# Fitting a nanobody to a rhodanese-like domain

This site on a rhodanese-like domain-containing protein from *Periweissella beninensis* poses a problem of mixed chemistry. Its loops and helical turns place greasy side chains beside acids, amides and exposed backbone, so a binder must cover the nonpolar surface without stranding polar groups. All structures and outcomes here are computed, and real binding may differ.

Target: MNMQKKYPSARKNINNNLTPQAIAQSIVSKNSPYFLIDIRKIPDEQHVKYIKSAHSIPRSELRALLPQFDKQKIYIICDWCAGSLASRKAIVTLLDAGLDAHELPGGVDVWYQMNLPTDS

Starting nanobody: QVQLVESGGGLVQPRGSLRLSCAASGFTSEPDFMSWYRQAPGKEREMVSTINVDTGTTNYSDSVKGRFTISRDNAKNTVYLHMNSLKPEDTAVYYCNANSFGKNPWGQGTQVTVSS

This is the structural model for those sequences.
């Protein structure tokens, strides 16, 4: 198999067929192409698990930080579940800024169900 | 484990200057961004300035552009906010934040009071 066929397909699959398991495998490296943003608003008194290596940035704070985001990263928006209005708004905010943004498939809930890496 | 300690606040006259410091410890690797926020009584916390640790790129809110300068020590996770031409509306508790993996705790902050 030649390099052209393998690498273009892999990159296309990352953009179109992102899975929690593929993301989890990649984020253990500092060289990961993914930048995970956890947009959940967690009340101070509530203890929750966090996706390992995710950056906790509530949606209301994203716009102020956009100039600091590296355009070469693939941004993964994490909310409690997939399909939330907050996730869609966050993704649009990043897309409008020219960033490559996607939703974490299944949200944080599926990540936990799959027993993927977390921090408490 | 991660700790952020702000210092350098105080009482200052209008048009005066202050330098705030933020010492960060407990990181296993450098954070991606370091930032200053402030919260005045009865107002929501707002971003003041950010610096990208890798590129050095800075950003400022419109209310402080041209008056404040963020900088950091290359060898240490320490960030500074040089505040010039201070106004009474700059009165607030100033917090630093380091955007790294996982929890991002807030410290106690440092009070800046610009007298009228």
């Amino acid at each position: 198999m030649n390099m052209q066929k393998k690498y273009p397909s892999a990159r296309k699959n990352i953009n179109n067929n992102l899975t929690p398991q593929a993301i989890a495998q990649s984020i253990v490296s500092k060289n990961s192409p993914y930048f995970l943003i956890d947009i959940r608003k967690i009340p101070d008194e509530q203890h929750v698990k966090y996706i390992k290596s995710a950056h906790s940035i509530p949606r209301s704070e994203l716009r102020a930080l956009l100039p600091q985001f590296d355009k070469q990263k693939i941004y993964i928006i994490c909310d409690w579940c997939a399909g939330s209005l907050a996730s869609r708004k966050a993704i649009v905010t990043l897309l409008d800024a020219g960033l490559d943004a996607h939703e974490l498939p299944g949200g944080v809930d599926v990540w936990y169900q799959m027993n993927l890496p977390t921090d408490s | 484990q991660v700790q952020l300690v702000e210092s350098g606040g105080g009482l200052v006259q209008p048009r005066g200057s202050l330098r705030l410091s933020c010492a960060a410890s407990g990181f296993t690797s450098e954070p991606d961004f370091m930032s200053w926020y402030r919260q005045a009584p009865g107002k929501e916390r707002e971003m003041v300035s950010t610096i990208n640790v890798d590129t050095g790129t800075t950003n400022y809110s419109d209310s402080v552009k041209g008056r404040f300068t963020i900088s950091r020590d290359n060898a240490k996770n320490t960030v500074y906010l040089h505040m010039n031409s201070l106004k009474p509306e700059d009165t607030a508790v100033y917090y630093c934040n380091a955007n790294s993996f996982g929890k991002n705790p807030w410290g106690q902050g440092t009070q800046v009071t610009v007298s009228s």

Numbering runs sequentially along each chain, without an antibody scheme. Every mutation is in the nanobody, and each mutant is made from, and compared with, the best design so far: the incumbent.

## Mutant 1: p.Phe101Gly

Phe101 in CDR3 rests against the target's Ser53 and His55. Once p.Phe101Gly is made, predicted binding is roughly preserved, and the incumbent stays. Glycine only grazes that patch, while the binder's Asn59 gains a hydrogen bond to the backbone of target Ala64. The ring appears dispensable.

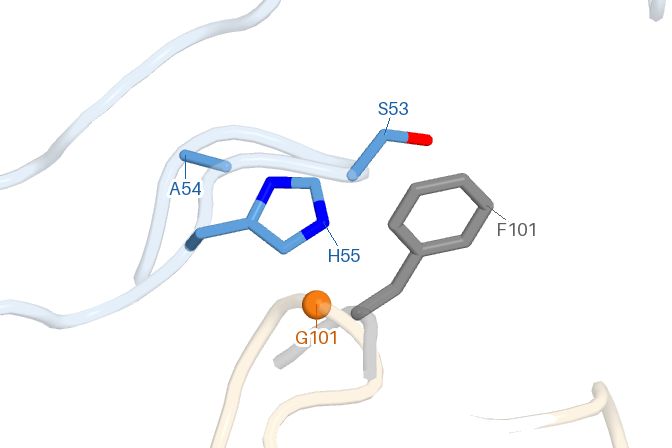
Close-up of p.Phe101Gly by target Ser53, Ala54 and His55, with the old side chain gray, the new orange and target residues blue. Only one of the repeated predictions is pictured each time, with dashes for its possible hydrogen bonds; the text counts only contacts that most of the models share.

## Mutant 2: p.Thr50Phe

Thr50 in CDR2 lies against the target's Gln68 and hydrogen-bonds to it. The prediction for p.Thr50Phe is a setback. No reliable binding arrangement emerges, perhaps because phenylalanine adds bulk and removes the hydroxyl.

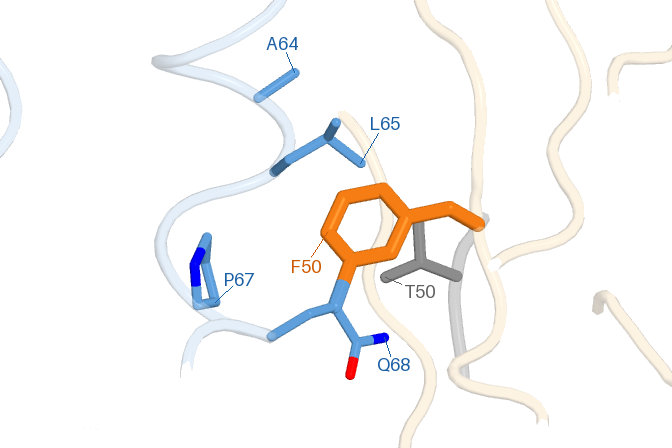
Close-up of p.Thr50Phe with target Ala64, Leu65, Pro67 and Gln68.

## Mutant 3: p.Ser35Trp and p.Asn99Leu

Ser35 in CDR1 brushes the target's Leu65, and Asn99 in CDR3 leans on target His55. With both mutations introduced, the modelled interaction weakens. The binder's placement becomes uncertain. Two small polar residues have turned larger and greasier, but neither can be blamed individually.

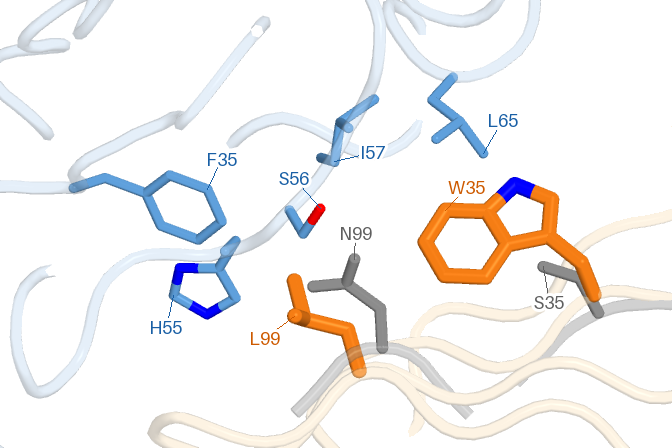
The p.Ser35Trp, p.Asn99Leu mutant laid onto the incumbent's pose, with target Phe35, His55, Ser56, Ile57 and Leu65.

## Mutant 4: p.Ile51Pro

Ile51 in CDR2 makes only glancing contact with the target's Gln68. The mutation is expected to render the binder less potent. No trustworthy pose results. Proline lacks a backbone NH and may distort the strand that positions the neighboring contact residues.

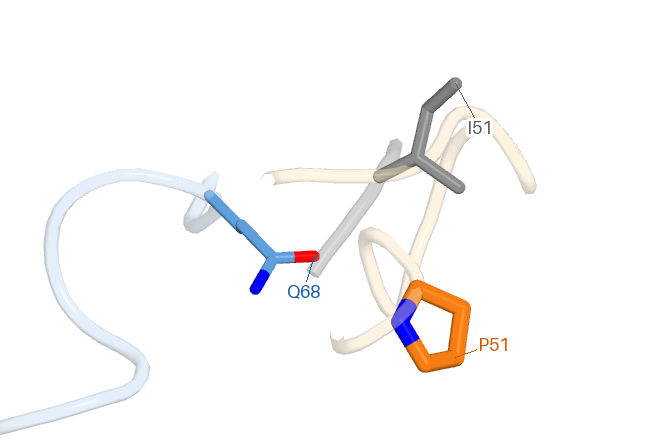
Close-up of p.Ile51Pro with target Gln68.

## Mutant 5: p.Ser35Gly

Ser35, just within reach of the target's Leu65, now changes alone. Once it becomes glycine, the predicted interaction is undermined, and the docking is unclear. So faint a contact hardly explains this; serine may instead support the binder's local structure.

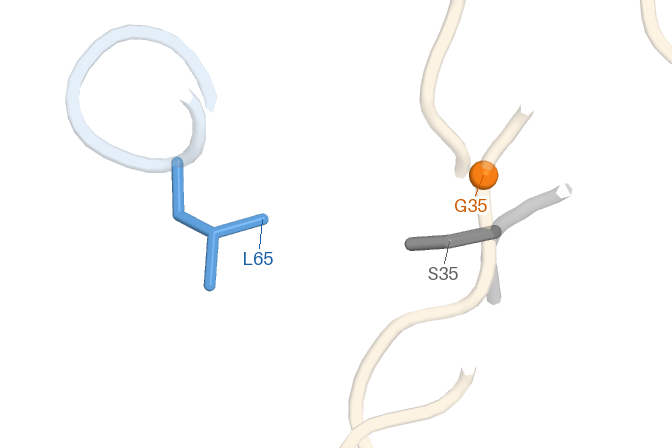
Close-up of p.Ser35Gly with target Leu65.

## Mutant 6: p.Ser29Tyr and p.Asn52Val

Ser29 in CDR1 has no lasting target contact, while Asn52 in CDR2 hydrogen-bonds with target Gln68. In summary, the pair is a predicted setback. The complex cannot be placed with confidence. Losing the asparagine amide is a plausible cause, though the tyrosine may contribute.

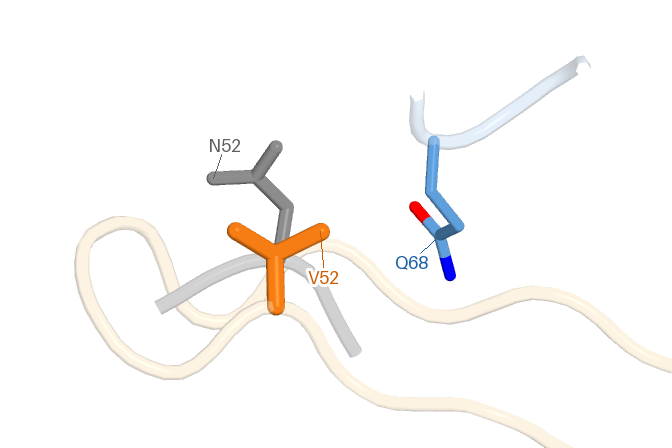
Close-up of p.Asn52Val with target Gln68.

## Mutant 7: p.Thr57Lys

Thr57 in CDR2 hydrogen-bonds through its backbone to the target's Gln68. Once p.Thr57Lys is introduced, the modelled interaction strengthens, and this mutant becomes the incumbent. Lysine keeps that bond and adds one to the backbone of target Pro67, although the binder's Asn52 loses its backbone bond to Gln68. The long amine-tipped chain probably reaches a carbonyl that threonine cannot.

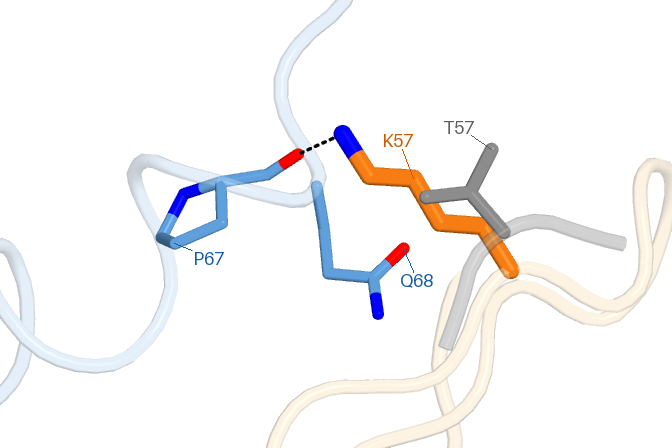
Close-up of p.Thr57Lys with target Pro67 and Gln68.

## Mutant 8: p.Asn104Gly

Asn104 in CDR3 sits against the target's Ser56 and hydrogen-bonds to its backbone. Glycine is predicted to make the binder far less potent. No dependable pose remains, plausibly because the loop loses a polar anchor and gains flexibility.

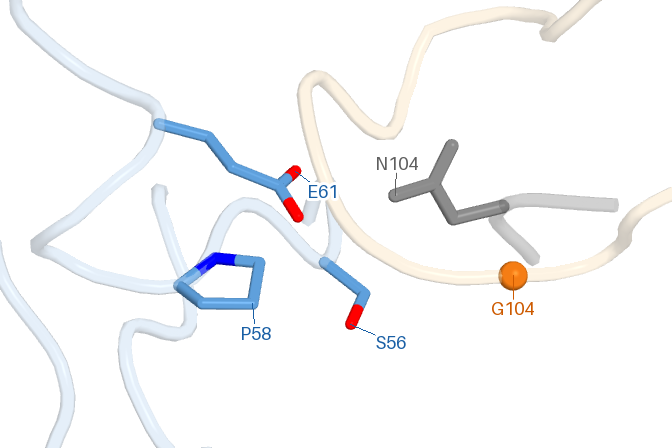
The p.Asn104Gly mutant laid onto the incumbent's pose, with target Ser56, Pro58 and Glu61.

## Mutant 9: p.Gly102Ala

Gly102 in CDR3 shares a backbone hydrogen bond with the target's Ala54. Once p.Gly102Ala is made, predicted binding is greatly strengthened, giving a new incumbent. The bond survives, and the methyl group meets target Tyr50. The binder's Phe33 now also reaches target Ile57 and Leu65, and its Asn99 bonds to the backbone of target Ser56. Alanine may both fill a gap and steady the loop.

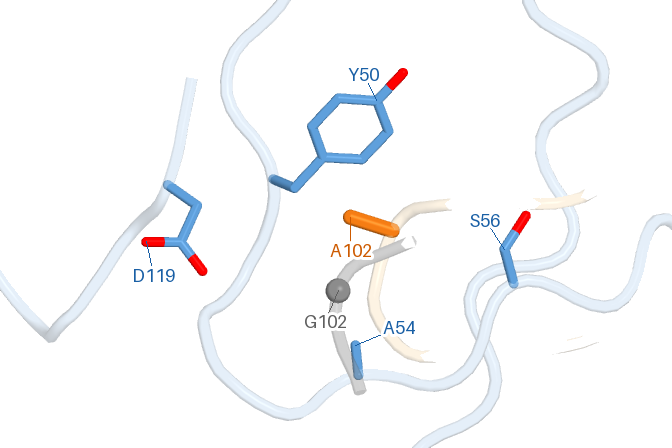
Close-up of p.Gly102Ala with target Tyr50, Ala54, Ser56 and Asp119.

## Mutant 10: p.Ile51Leu and p.Asp54Glu

In CDR2, Ile51 skims the target's Gln68, and Asp54 has no consistent target partner. The computed verdict is a neutral change, so neither mutation is kept. Leucine still skims Gln68 and glutamate finds no partner, as might be expected of conservative swaps at the periphery.

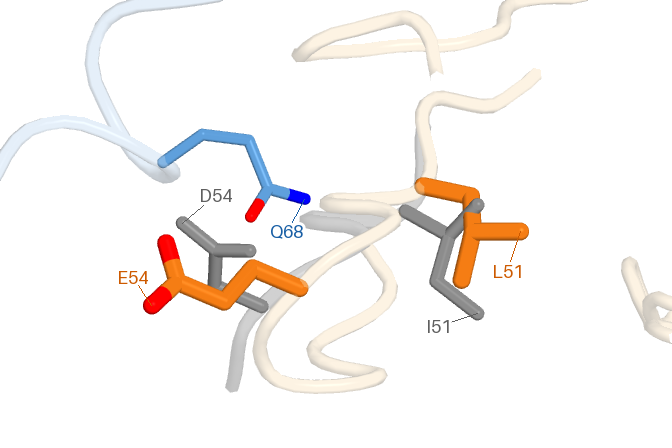
Close-up of p.Ile51Leu and p.Asp54Glu with target Gln68.

## Mutant 11: p.Asn99His

Asn99 now contacts the target's Ile57 and hydrogen-bonds to target Glu61 and the Ser56 backbone. Once histidine is introduced, the predicted interaction weakens. The ring touches Ile57, Glu61 and target Leu65 and keeps the Glu61 bond, but loses the one to Ser56. Extra contact apparently cannot replace a well-placed amide.

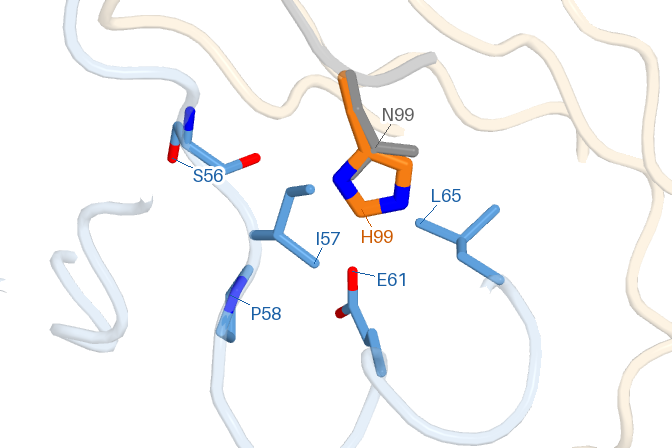
Close-up of p.Asn99His with target Ser56, Ile57, Pro58, Glu61 and Leu65.

## Mutant 12: p.Ser100Arg

Ser100 in CDR3 pairs backbone to backbone with the target's Ser56. Arginine is expected to leave the binder much less potent. The pairing disappears, Arg100 merely brushes target Ala54 and His55, and the pose shifts. The binder's Glu44 and Arg45 gain salt bridges to target Lys41 and Asp44, respectively, but its Phe33 leaves target Ile57. The loop may need serine to hold its shape.

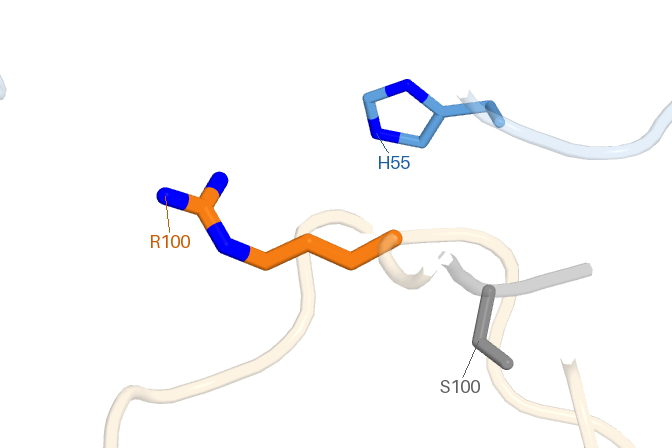
Close-up of p.Ser100Arg with target His55.

## Mutant 13: p.Ser100Ala

The same serine, backbone-bonded to target Ser56, now loses only its hydroxyl. With p.Ser100Ala made, the modelled interaction is severely undermined. The backbone bond again vanishes, and the binder's Phe33 and Asn99 lose target Ile57. Since small and large replacements both fare poorly, the hydroxyl probably helps organize CDR3.

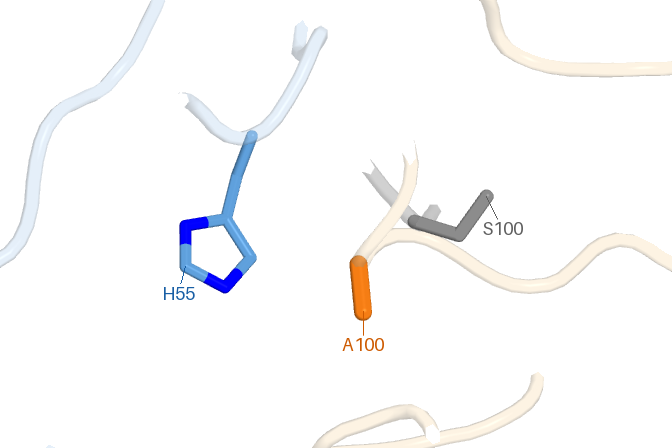
Close-up of p.Ser100Ala with target His55.

## Mutant 14: p.Ser35Asn

Ser35 still lies at the fringe of the target's Leu65. The prediction for p.Ser35Asn is a setback. Asparagine touches Leu65 just as lightly, but contacts elsewhere reshuffle: CDR2 gains some, while the binder's Phe33 loses target Ile57 and its Asn104 loses a bond to target Glu61. Serine's size and polarity may suit the surrounding residues.

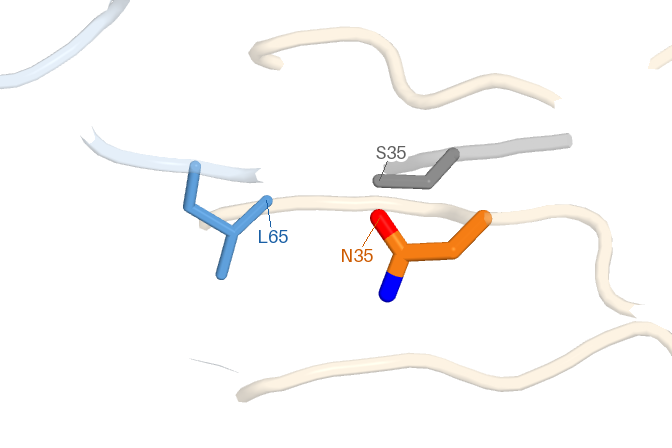
Close-up of p.Ser35Asn with target Leu65.

## Mutant 15: p.Phe33Ala

Phe33 in CDR1 nestles among the target's Ile57, Leu65, Gln68 and Phe69. Once alanine is introduced, predicted binding weakens sharply. No convincing pose is found, presumably because a methyl group cannot fill this largely hydrophobic hollow.

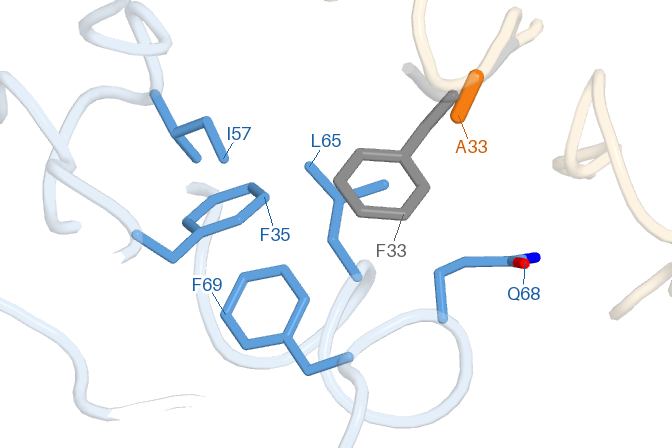
Close-up of p.Phe33Ala with target Phe35, Ile57, Leu65, Gln68 and Phe69.

## Mutant 16: p.Asp32Asn and p.Ile51Leu

Asp32 in CDR1 lies against the target's His55 and hydrogen-bonds to it; Ile51 grazes target Gln68. Together the mutations are predicted to render the binder more potent, and both are kept. Asn32 stays against His55 without the hydrogen bond, Leu51 remains marginal, and the binder's Lys57 settles against Gln68. A neutral amide may be easier to bury than a carboxylate, but neither mutation is tested alone.

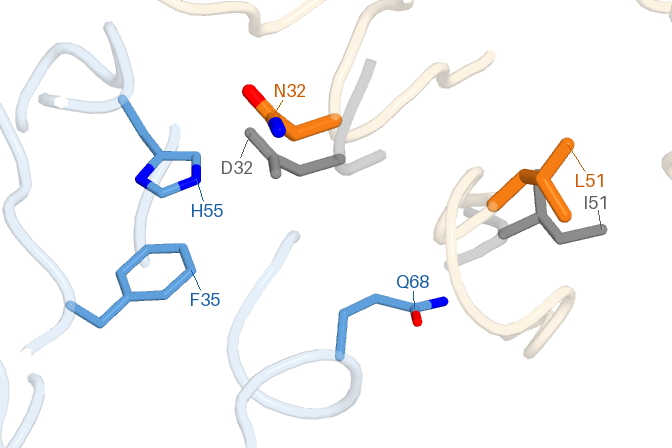
Close-up of p.Asp32Asn and p.Ile51Leu with target Phe35, His55 and Gln68.

## What this target wants

The best design is mutant 16, carrying p.Asp32Asn, p.Ile51Leu, p.Thr57Lys and p.Gly102Ala. It is predicted to bind far better than the starting nanobody, with a confidently modelled interface.

Final nanobody: QVQLVESGGGLVQPRGSLRLSCAASGFTSEPNFMSWYRQAPGKEREMVSTLNVDTGKTNYSDSVKGRFTISRDNAKNTVYLHMNSLKPEDTAVYYCNANSFAKNPWGQGTQVTVSS

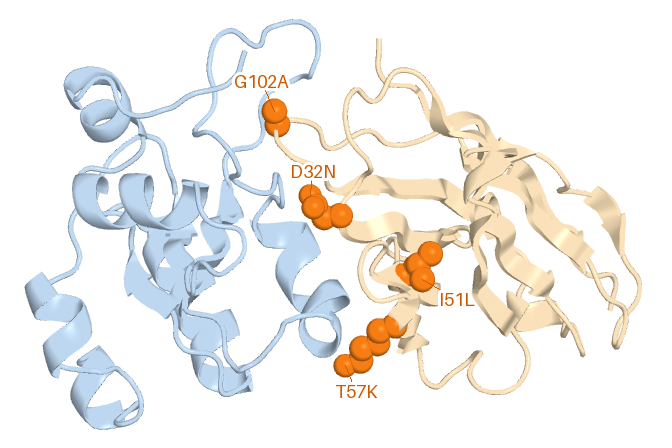
The final complex, with the target pale blue, the binder pale orange and side chains that differ from the start as orange spheres.

The predictions favor a hydrophobic core with a precise polar rim. The binder's Phe33 supplies a large ring for the hollow formed by target Phe35, Ile57, Leu65, Gln68 and Phe69. In CDR2, the small hydroxyl-bearing Thr50 engages target Gln68, and the long donor Lys57 reaches the backbone of target Pro67.

In CDR3, they favor asparagines at 99 and 104 for target Glu61, serine at 100 for pairing with target Ser56, and alanine at 102 against target Tyr50. The ring at binder position 101 seems optional, and the evidence for a neutral amide at 32 is tentative.

The binder changes to avoid are trimming Phe33 or Asn104, replacing Ser35 or Ser100, enlarging Thr50 or Asn99, and putting proline at 51.